The target is a PTS EIIB type-3 domain-containing protein from Lachnospiraceae.

Target sequence: MKRIVLICMSGLSTNLLVNKMKRTAKERGIEAEICAMSELAFTRYEKPTDVLLLGPQVSFRLEEMKQKLCPAGVRVALIEPENFARMDAEAVLQQAMEA

Starting binder, the first reference: SKMLAAQLWLIRTLRAILKKHPEATGGILLIVVELAANASRPMPTDTPEDRRAKRRILRLGGSLARELAKVDPEAVAEVLEEAARASQ

The predicted pose of the binder on its target:
């Protein structure tokens, strides 16, 4: 079970992408728990996280999050803006699974 | 703010993505509408720089949204319908 957290600006676009990612993971037999939350909510998030994906809107946080979380074994990646704009759930899952 | 700068960068990037992927019109519109909605909300912590960035987000986002509606009005309608279903 891989635990994937998206930090994005909340809204319909994020909800649609997460729902498509869940559907794609199920169709492909990928065991993944996928959720999105705000940066603030993540500071209080208690569950272990395997992959943290940053939405393009929070791209400025990428290096800070890598420095904080990579030592704890968390892979941190930026969702490529093209994949986010296209709602390309398969490509975004591939970014998450490339660890 | 750095978040507003990233949002401005994203709007410019979305314009380039549209040229490469005209089929992404609906997804781009949804993102632009959400960015504009956020920019239209004043925050007590907004600096003068933040207010300028929000006005630019609204201007550039509006321009891009009008381009999208001209290129593919049916795709725009489909995104709005899908967004309405997702919000239920």
């Amino acid at each position: 079970m891989k635990r994937i957290v998206l930090i994005c600006m909340s809204g319909l676009s994020t909800n649609l992408l997460v729902n498509k990612m869940k559907r794609t993971a199920k169709e492909r037999g990928i065991e993944a728990e996928i959720c999105a939350m705000s940066e603030l909510a993540f500071t209080r998030y208690e569950k272990p996280t395997d992959v943290l994906l940053l939405g393009p809107q929070v791209s400025f946080r990428l290096e800070e999050m890598k420095q904080k979380l990579c030592p704890a074994g968390v892979r941190v990646a930026l969702i490529e803006p093209e994949n986010f704009a296209r709602m390309d759930a398969e490509a975004v899952l591939q970014q998450a699974m490339e660890a | 703010s750095k978040m507003l700068a990233a949002q401005l960068w994203l709007i410019r990037t979305l314009r380039a993505i549209l040229k490469k992927h005209p089929e992404a019109t609906g997804g781009i519109l949804l993102i632009v509408v959400e960015l504009a909605a956020n920019a239209s909300r004043p925050m007590p912590t907004d600096t003068p720089e933040d207010r300028r960035a929000k006005r630019r987000i609204l201007r550039l986002g509006g321009s891009l949204a009008r381009e999208l509606a001209k290129v593919d009005p049916e795709a725009v309608a489909e995104v709005l319908e899908e967004a309405a279903r997702a919000s239920q």

All structures and binding outcomes here are computed predictions, and none has been tested by experiment.

## Round 1: position 14

With isoleucine in place of Leu14, the predicted result is a loss of binding relative to the reference. In the binder's first helix, leucine only grazes target Ala85, whereas isoleucine packs against it, and binder Met3 gains contact with target Val58. These added contacts do not explain the loss. Leucine stays.

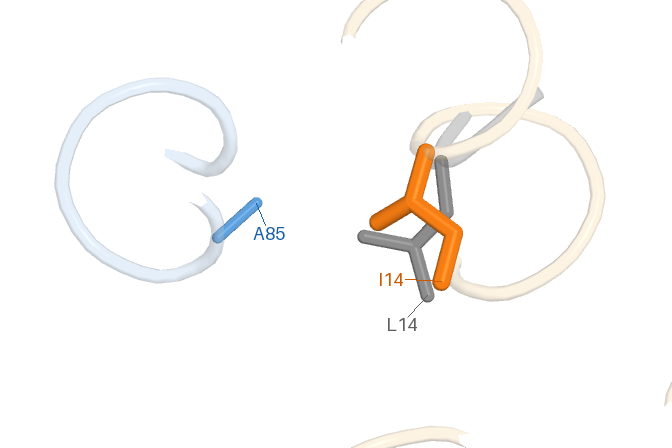
Isoleucine (orange) in place of Leu14 (gray), beside target Ala85 (blue). Here and below, any dashes link polar atoms that lie close in one sampled model; the description keeps to bonds found in a majority of the models.

## Round 2: position 29

Methionine in place of Leu29 improves predicted affinity, and this variant becomes the reference. Neither side chain at this second-helix position touches the target steadily, and binder Trp9 loses contact with target Pro56, so the interface offers no clear reason.

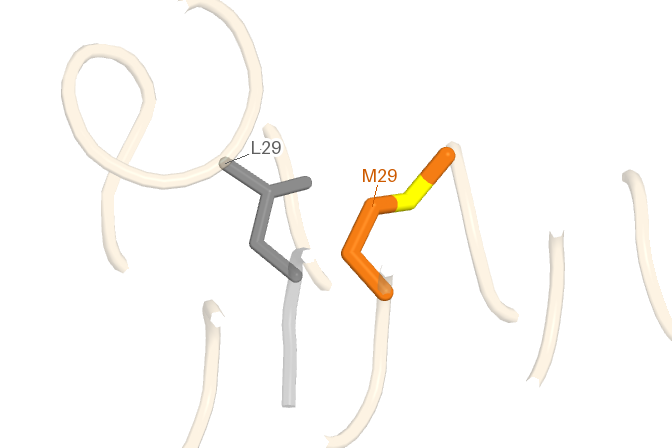
Methionine in place of Leu29, with no target residue close enough to draw.

## Round 3: positions 17 and 31

The mutant with methionine in place of Ile17 and arginine in place of Ile31 is expected to bind far less avidly than the reference. Ile17, in the first helix, rests on target Pro81, Glu82 and Ala85, and Ile31, in the second, on target Phe84 and Ala85. The mutant cannot be placed reliably on the target. A charge may suit this largely nonpolar patch poorly, but the two effects cannot be separated. Both isoleucines stay.

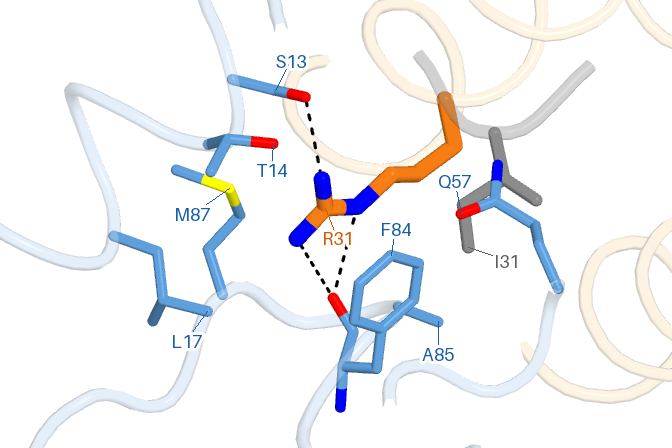
Arginine in place of Ile31, with target Ser13, Thr14, Leu17, Gln57, Phe84, Ala85 and Met87.

## Round 4: position 35

With lysine in place of Leu35, modeled binding suffers. The second-helix leucine lies against target Met9, while lysine meets target Gln57 instead. Giving up a hydrophobic pairing is the likely cost, and leucine stays.

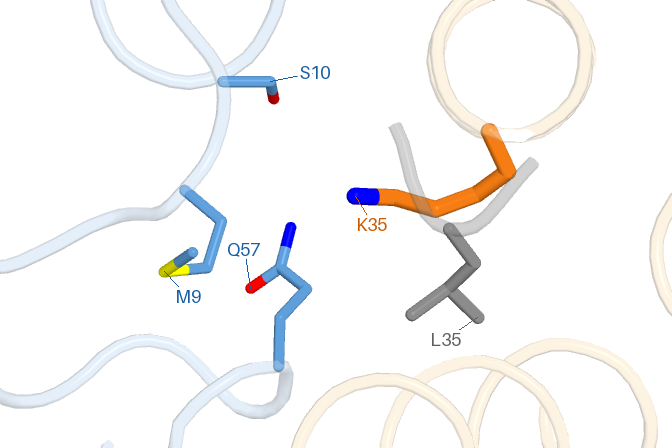
Lysine in place of Leu35, near target Met9, Ser10 and Gln57.

## Round 5: positions 17 and 86

The binder with histidine in place of Ile17 and valine in place of Ala86 is predicted to bind far less avidly than the reference. Histidine keeps target Glu82 but leaves Pro81 and Ala85. That glutamate also loses its salt bridge to binder Lys20 and its packing with binder His21. In the fourth helix, valine touches target Leu12 as alanine does. The contacts point toward position 17 without isolating it, and neither substitution is kept.

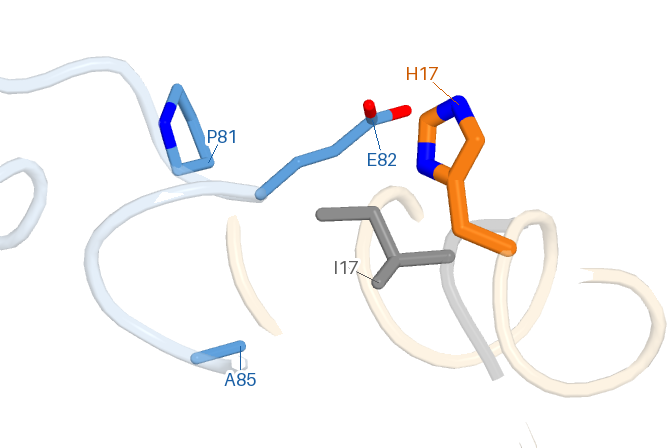
Histidine in place of Ile17, near target Pro81, Glu82 and Ala85.

## Round 6: positions 3 and 21

For the variant with phenylalanine in place of Met3 and tyrosine in place of His21, predicted binding persists about unchanged. Early in the first helix, phenylalanine keeps target Phe60 and adds Met9. In the following loop, tyrosine still lies against target Glu82 and Arg86 but lacks histidine's hydrogen bond to that glutamate. These changes may be minor or may offset each other. The reference stands.

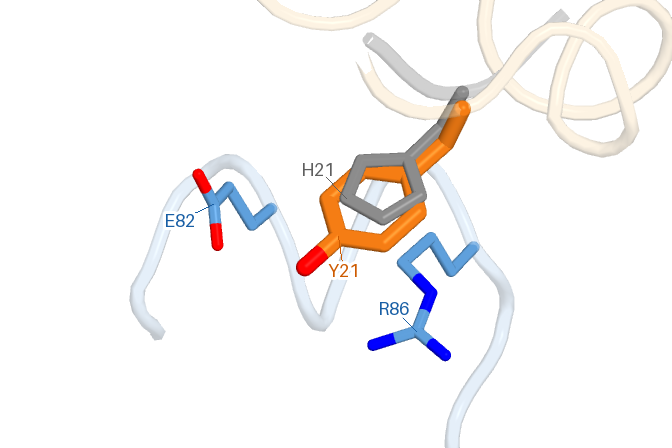
Tyrosine in place of His21, beside target Glu82 and Arg86.

## Round 7: positions 7 and 17

With phenylalanine in place of Gln7 and lysine in place of Ile17, the computed result is a large loss of binding. Glutamine, in the first helix, only skims target Met9 and Gln57. Phenylalanine settles on Met9, and binder Leu35 gains Gln57. Lysine, however, leaves target Pro81 and Ala85 and scarcely reaches Glu82, and binder Lys20 loses its salt bridge. Neither substitution is kept. Every variant lacking Ile17 fares badly, suggesting that its branched, nonpolar shape matters, although each carries a second change.

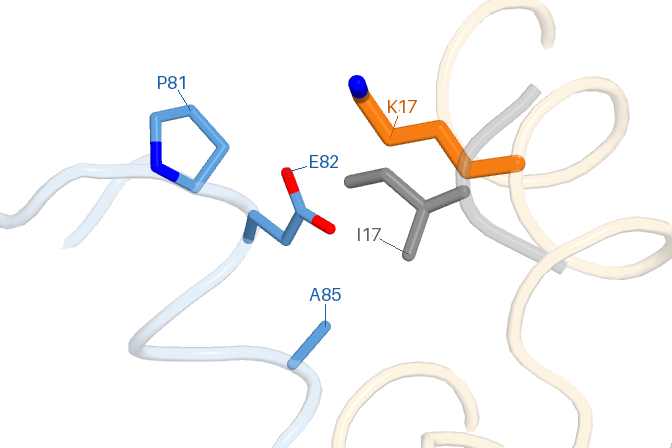
Lysine in place of Ile17, near target Pro81, Glu82 and Ala85.

## Round 8: position 30

Arginine in place of Leu30 greatly improves predicted affinity and enters the reference. From the second helix, both side chains lie along target Leu12, Ser13 and Leu16, but arginine adds a hydrogen bond to the Leu12 backbone. Its aliphatic stem plausibly does leucine's work while its tip supplies a donor. Nearby, binder Val33 and Glu34 gain packing against target Leu12, and binder Leu35 against target Gln57.

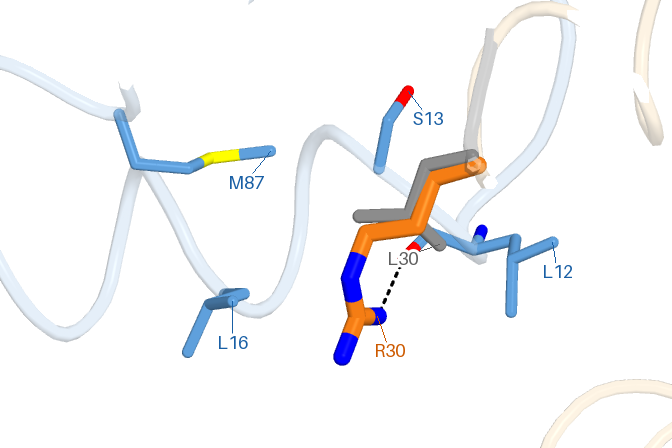
Arginine in place of Leu30, with target Leu12, Ser13, Leu16 and Met87.

## Round 9: position 34

The mutant with isoleucine in place of Glu34 is expected to bind far less avidly than the reference. This second-helix glutamate hydrogen-bonds to target Ser10, Ser13 and Gln57, and to the Ser13 backbone. Isoleucine merely rests against target Met9 and Gln57. Binder Arg30 also loses its hold on target Leu12, and binder Ile17 leaves target Ala85. This cluster of donors apparently needs an acceptor, so glutamate stays.

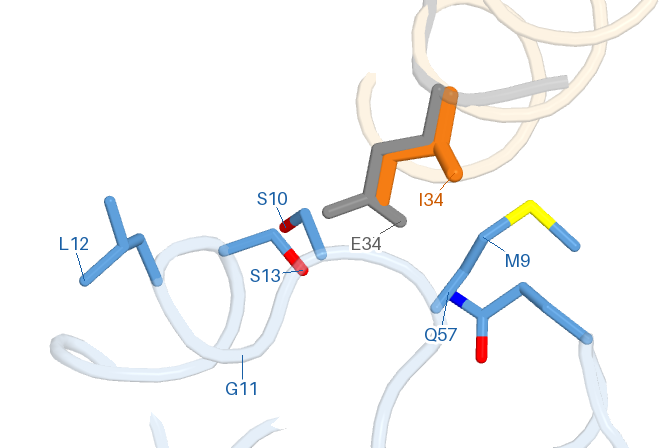
Isoleucine in place of Glu34, with target Met9 through Ser13 and Gln57.

## Round 10: positions 3 and 7

With glutamate in place of Met3 and histidine in place of Gln7, modeled binding improves, and both join the reference. Glutamate lies against target Phe60 as methionine does. Histidine turns glancing contacts with target Met9 and Gln57 into steady packing and hydrogen-bonds to the Gln57 backbone, while binder Ala6 gains target Phe60. A ring that both packs and donates seems well suited here, but this round cannot apportion the credit.

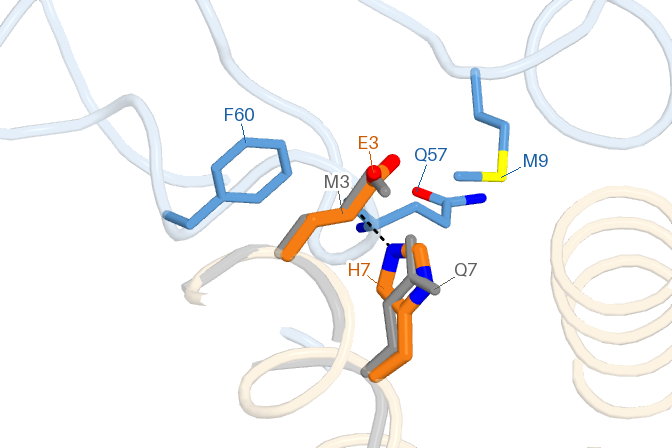
Histidine in place of Gln7 and glutamate in place of Met3, near target Met9, Gln57 and Phe60.

## Round 11: position 30

The binder with methionine in place of Arg30 is predicted to bind less avidly than the reference. Methionine keeps target Leu12, Ser13 and Leu16 and adds Met87, but its side chain cannot donate a hydrogen bond to the Leu12 backbone. Binder Ile31 also loses target Gln57. Extra packing seems a poor trade for that bond, and arginine stays.

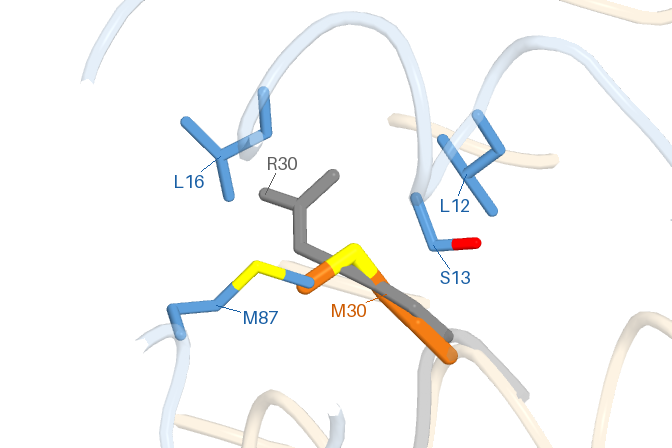
Methionine in place of Arg30, with target Leu12, Ser13, Leu16 and Met87.

## Round 12: positions 34 and 79

For the variant with threonine in place of Glu34 and phenylalanine in place of Val79, predicted binding deteriorates. Threonine touches target Met9 and Ser10 but makes none of glutamate's hydrogen bonds, probably because it is short and uncharged. Again, binder Arg30 leaves target Leu12 and binder Ile17 leaves target Ala85. The fourth-helix phenylalanine firms up valine's faint contact with target Leu12, and binder Leu10 gains target Pro81, apparently without making up the difference. Neither substitution is kept.

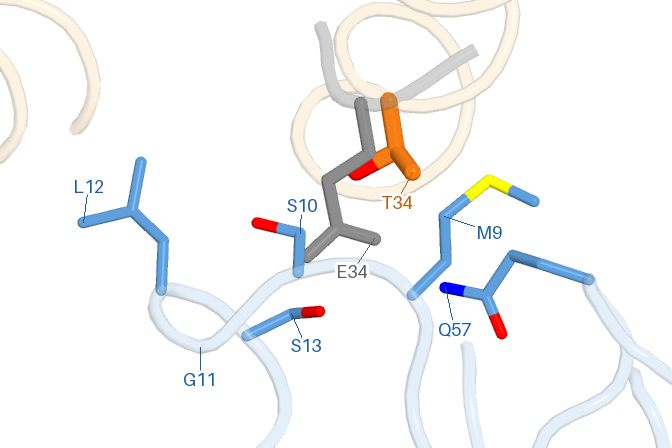
Threonine in place of Glu34, with target Met9 through Ser13 and Gln57.

## Round 13: position 13

With isoleucine in place of Thr13, the computed result is near parity with the reference. This first-helix threonine sits against target Pro81, which isoleucine only brushes. Added hydrophobicity seems to buy nothing here, and threonine stays.

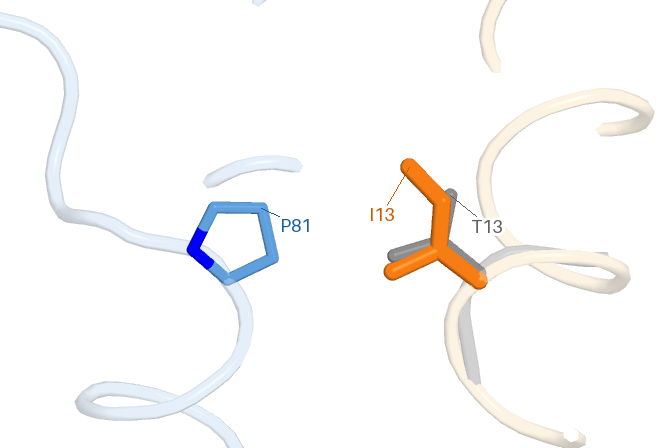
Isoleucine in place of Thr13, beside target Pro81.

## Round 14: position 21

Tyrosine in place of His21, now on its own, roughly retains predicted affinity. Both rings lie against target Glu82 and Arg86, and this time both hydrogen-bond to the glutamate. Either polar ring appears to serve, and histidine stays.

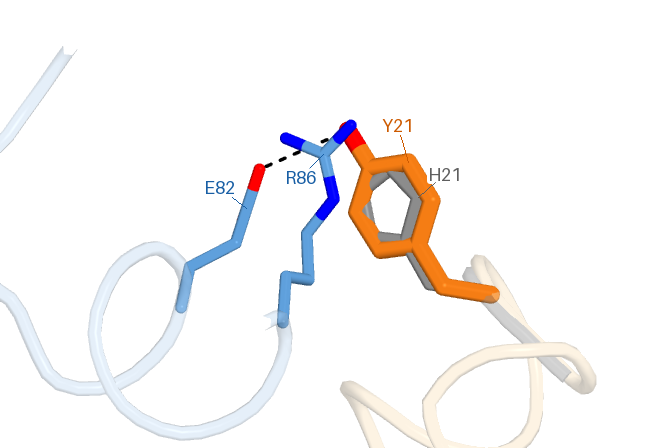
Tyrosine in place of His21, near target Glu82 and Arg86.

## Round 15: position 52

The mutant with glutamate in place of Arg52 is expected to bind much as the reference does. Neither residue makes lasting contact with the target from the third helix, which probably explains why charge reversal is tolerated. Arginine stays.

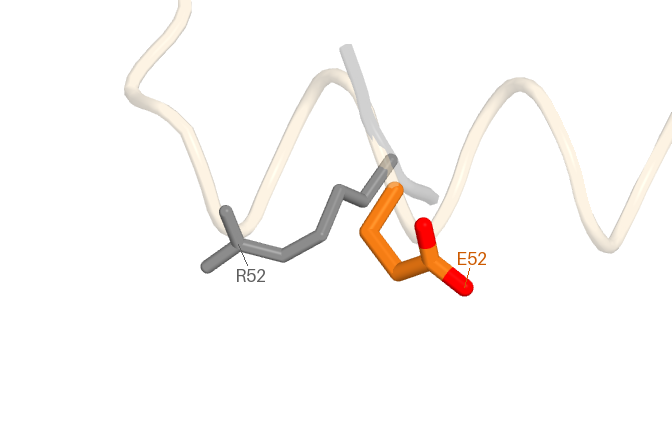
Glutamate in place of Arg52, with no target residue near enough to show.

## Round 16: positions 23 and 30

With aspartate in place of Glu23 and methionine in place of Arg30, modeled binding suffers. The shorter loop residue gives up a marginal contact with target Arg86. Methionine touches only target Ser13 and Met87, losing Leu16 and both the packing and the backbone bond at Leu12. Binder Val33 and Glu34 also stop packing against target Leu12. Round 11 suggests that methionine alone could account for the decline. Neither substitution is kept.

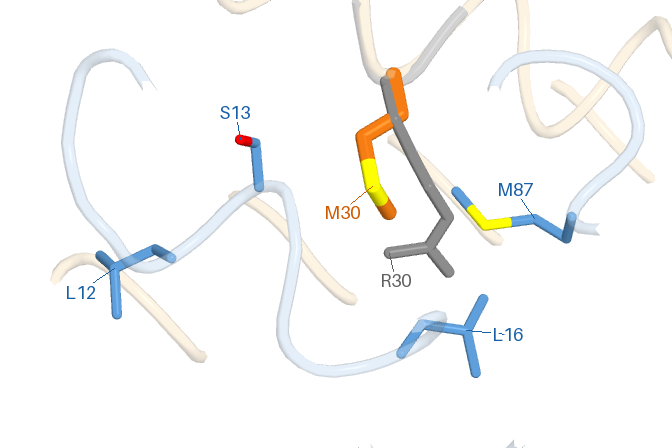
Methionine in place of Arg30, near target Leu12, Ser13, Leu16 and Met87.

## Round 17: position 3

The binder with leucine in place of Glu3 is predicted to bind less avidly than the reference. Both residues touch target Phe60, so the local contact does not explain it. The losses lie elsewhere: binder Arg30's backbone bond to target Leu12, the packing of the binder's own Glu82 against that leucine, and binder Ile31's contact with target Gln57. The binder may sit a little differently. Glutamate stays.

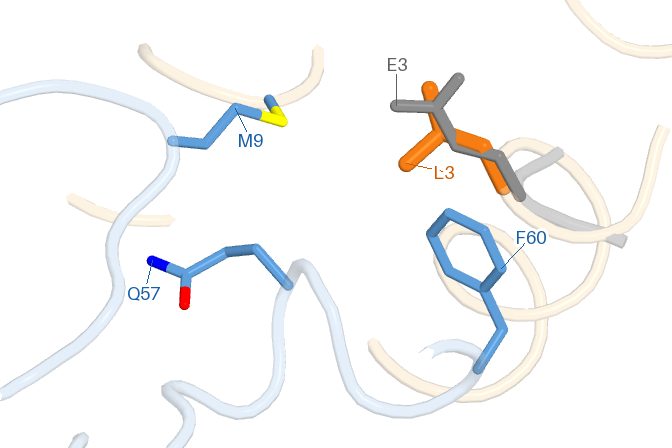
Leucine in place of Glu3, near target Met9, Gln57 and Phe60.

## Round 18: position 83

With lysine in place of Ala83, predicted binding deteriorates. The fourth-helix alanine fits against target Leu12, which lysine hardly touches. Leu12 also loses its backbone bond from binder Arg30 and its contact with binder Glu82. A long, charged side chain probably disturbs the close fit around this leucine, and alanine stays.

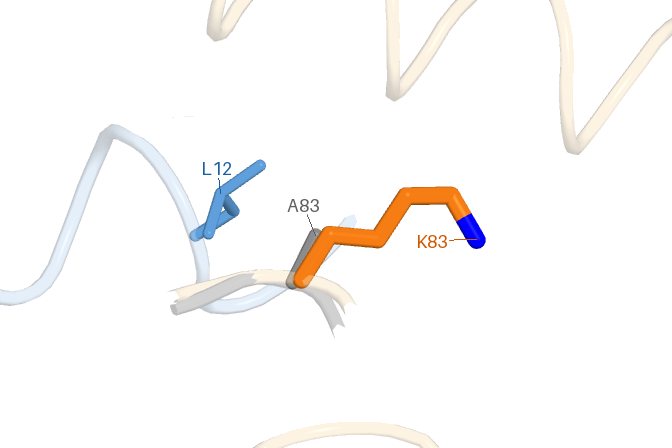
Lysine in place of Ala83, beside target Leu12.

## Round 19: position 78

With aspartate in place of Glu78, the predicted result is binding on a par with the reference. Neither acid engages the target steadily from the fourth helix, so shortening the side chain plausibly matters little. Glutamate stays.

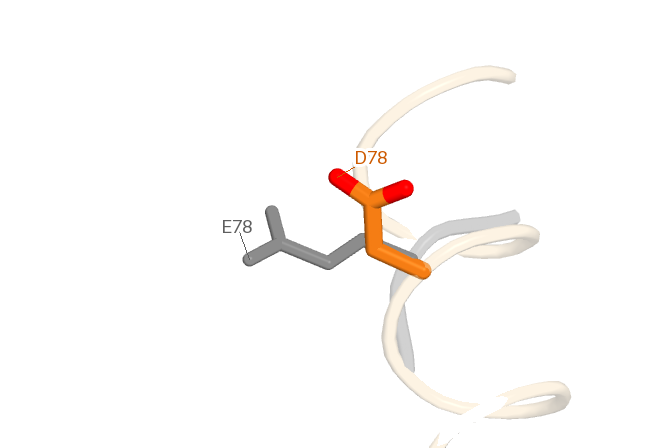
Aspartate in place of Glu78, with no target residue close enough to draw.

## The final design

The best design is the reference from round 10, carrying Glu3, His7, Met29 and Arg30. It is predicted to bind far better than the start, and its interface is modeled with confidence.

Final sequence: SKELAAHLWLIRTLRAILKKHPEATGGIMRIVVELAANASRPMPTDTPEDRRAKRRILRLGGSLARELAKVDPEAVAEVLEEAARASQ

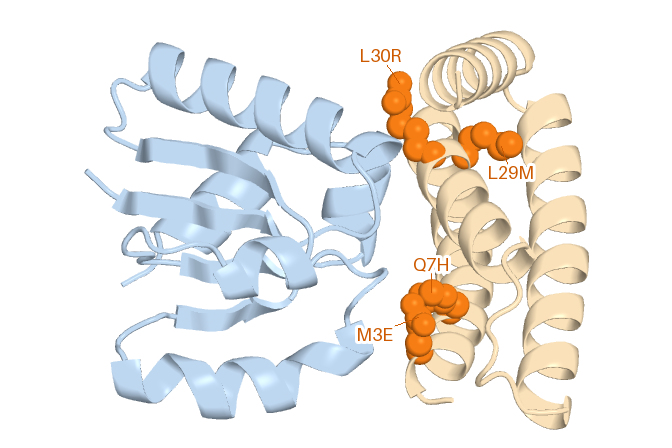
The final complex, with the target pale blue, the binder pale orange and the side chains that differ from the start as orange spheres.

## What this target wants

The predictions favor well-placed hydrogen bonds surrounded by nonpolar packing. In the binder's second helix, that means glutamate at 34 for target Ser10, Ser13 and Gln57, and arginine at 30 for the backbone of target Leu12. Leucine at 35 covers target Met9, and a small alanine at 83 fits against target Leu12. Isoleucines at 17 and 31 cover target Pro81, Phe84 and Ala85, though their support comes only from paired substitutions.

Near target Gln57 and Phe60, the models favor binder His7 together with Glu3. Target Glu82 pairs with binder Lys20 and accepts histidine or tyrosine at 21. Binder Met29 helps without a steady contact, while positions 13, 52 and 78 tolerate the substitutions tried.

The predictions argue against removing the hydrogen-bonding groups of Arg30 or Glu34, placing lysine at 35 or 83 or leucine at 3, and, less certainly, replacing Ile17 or putting a charge at 31.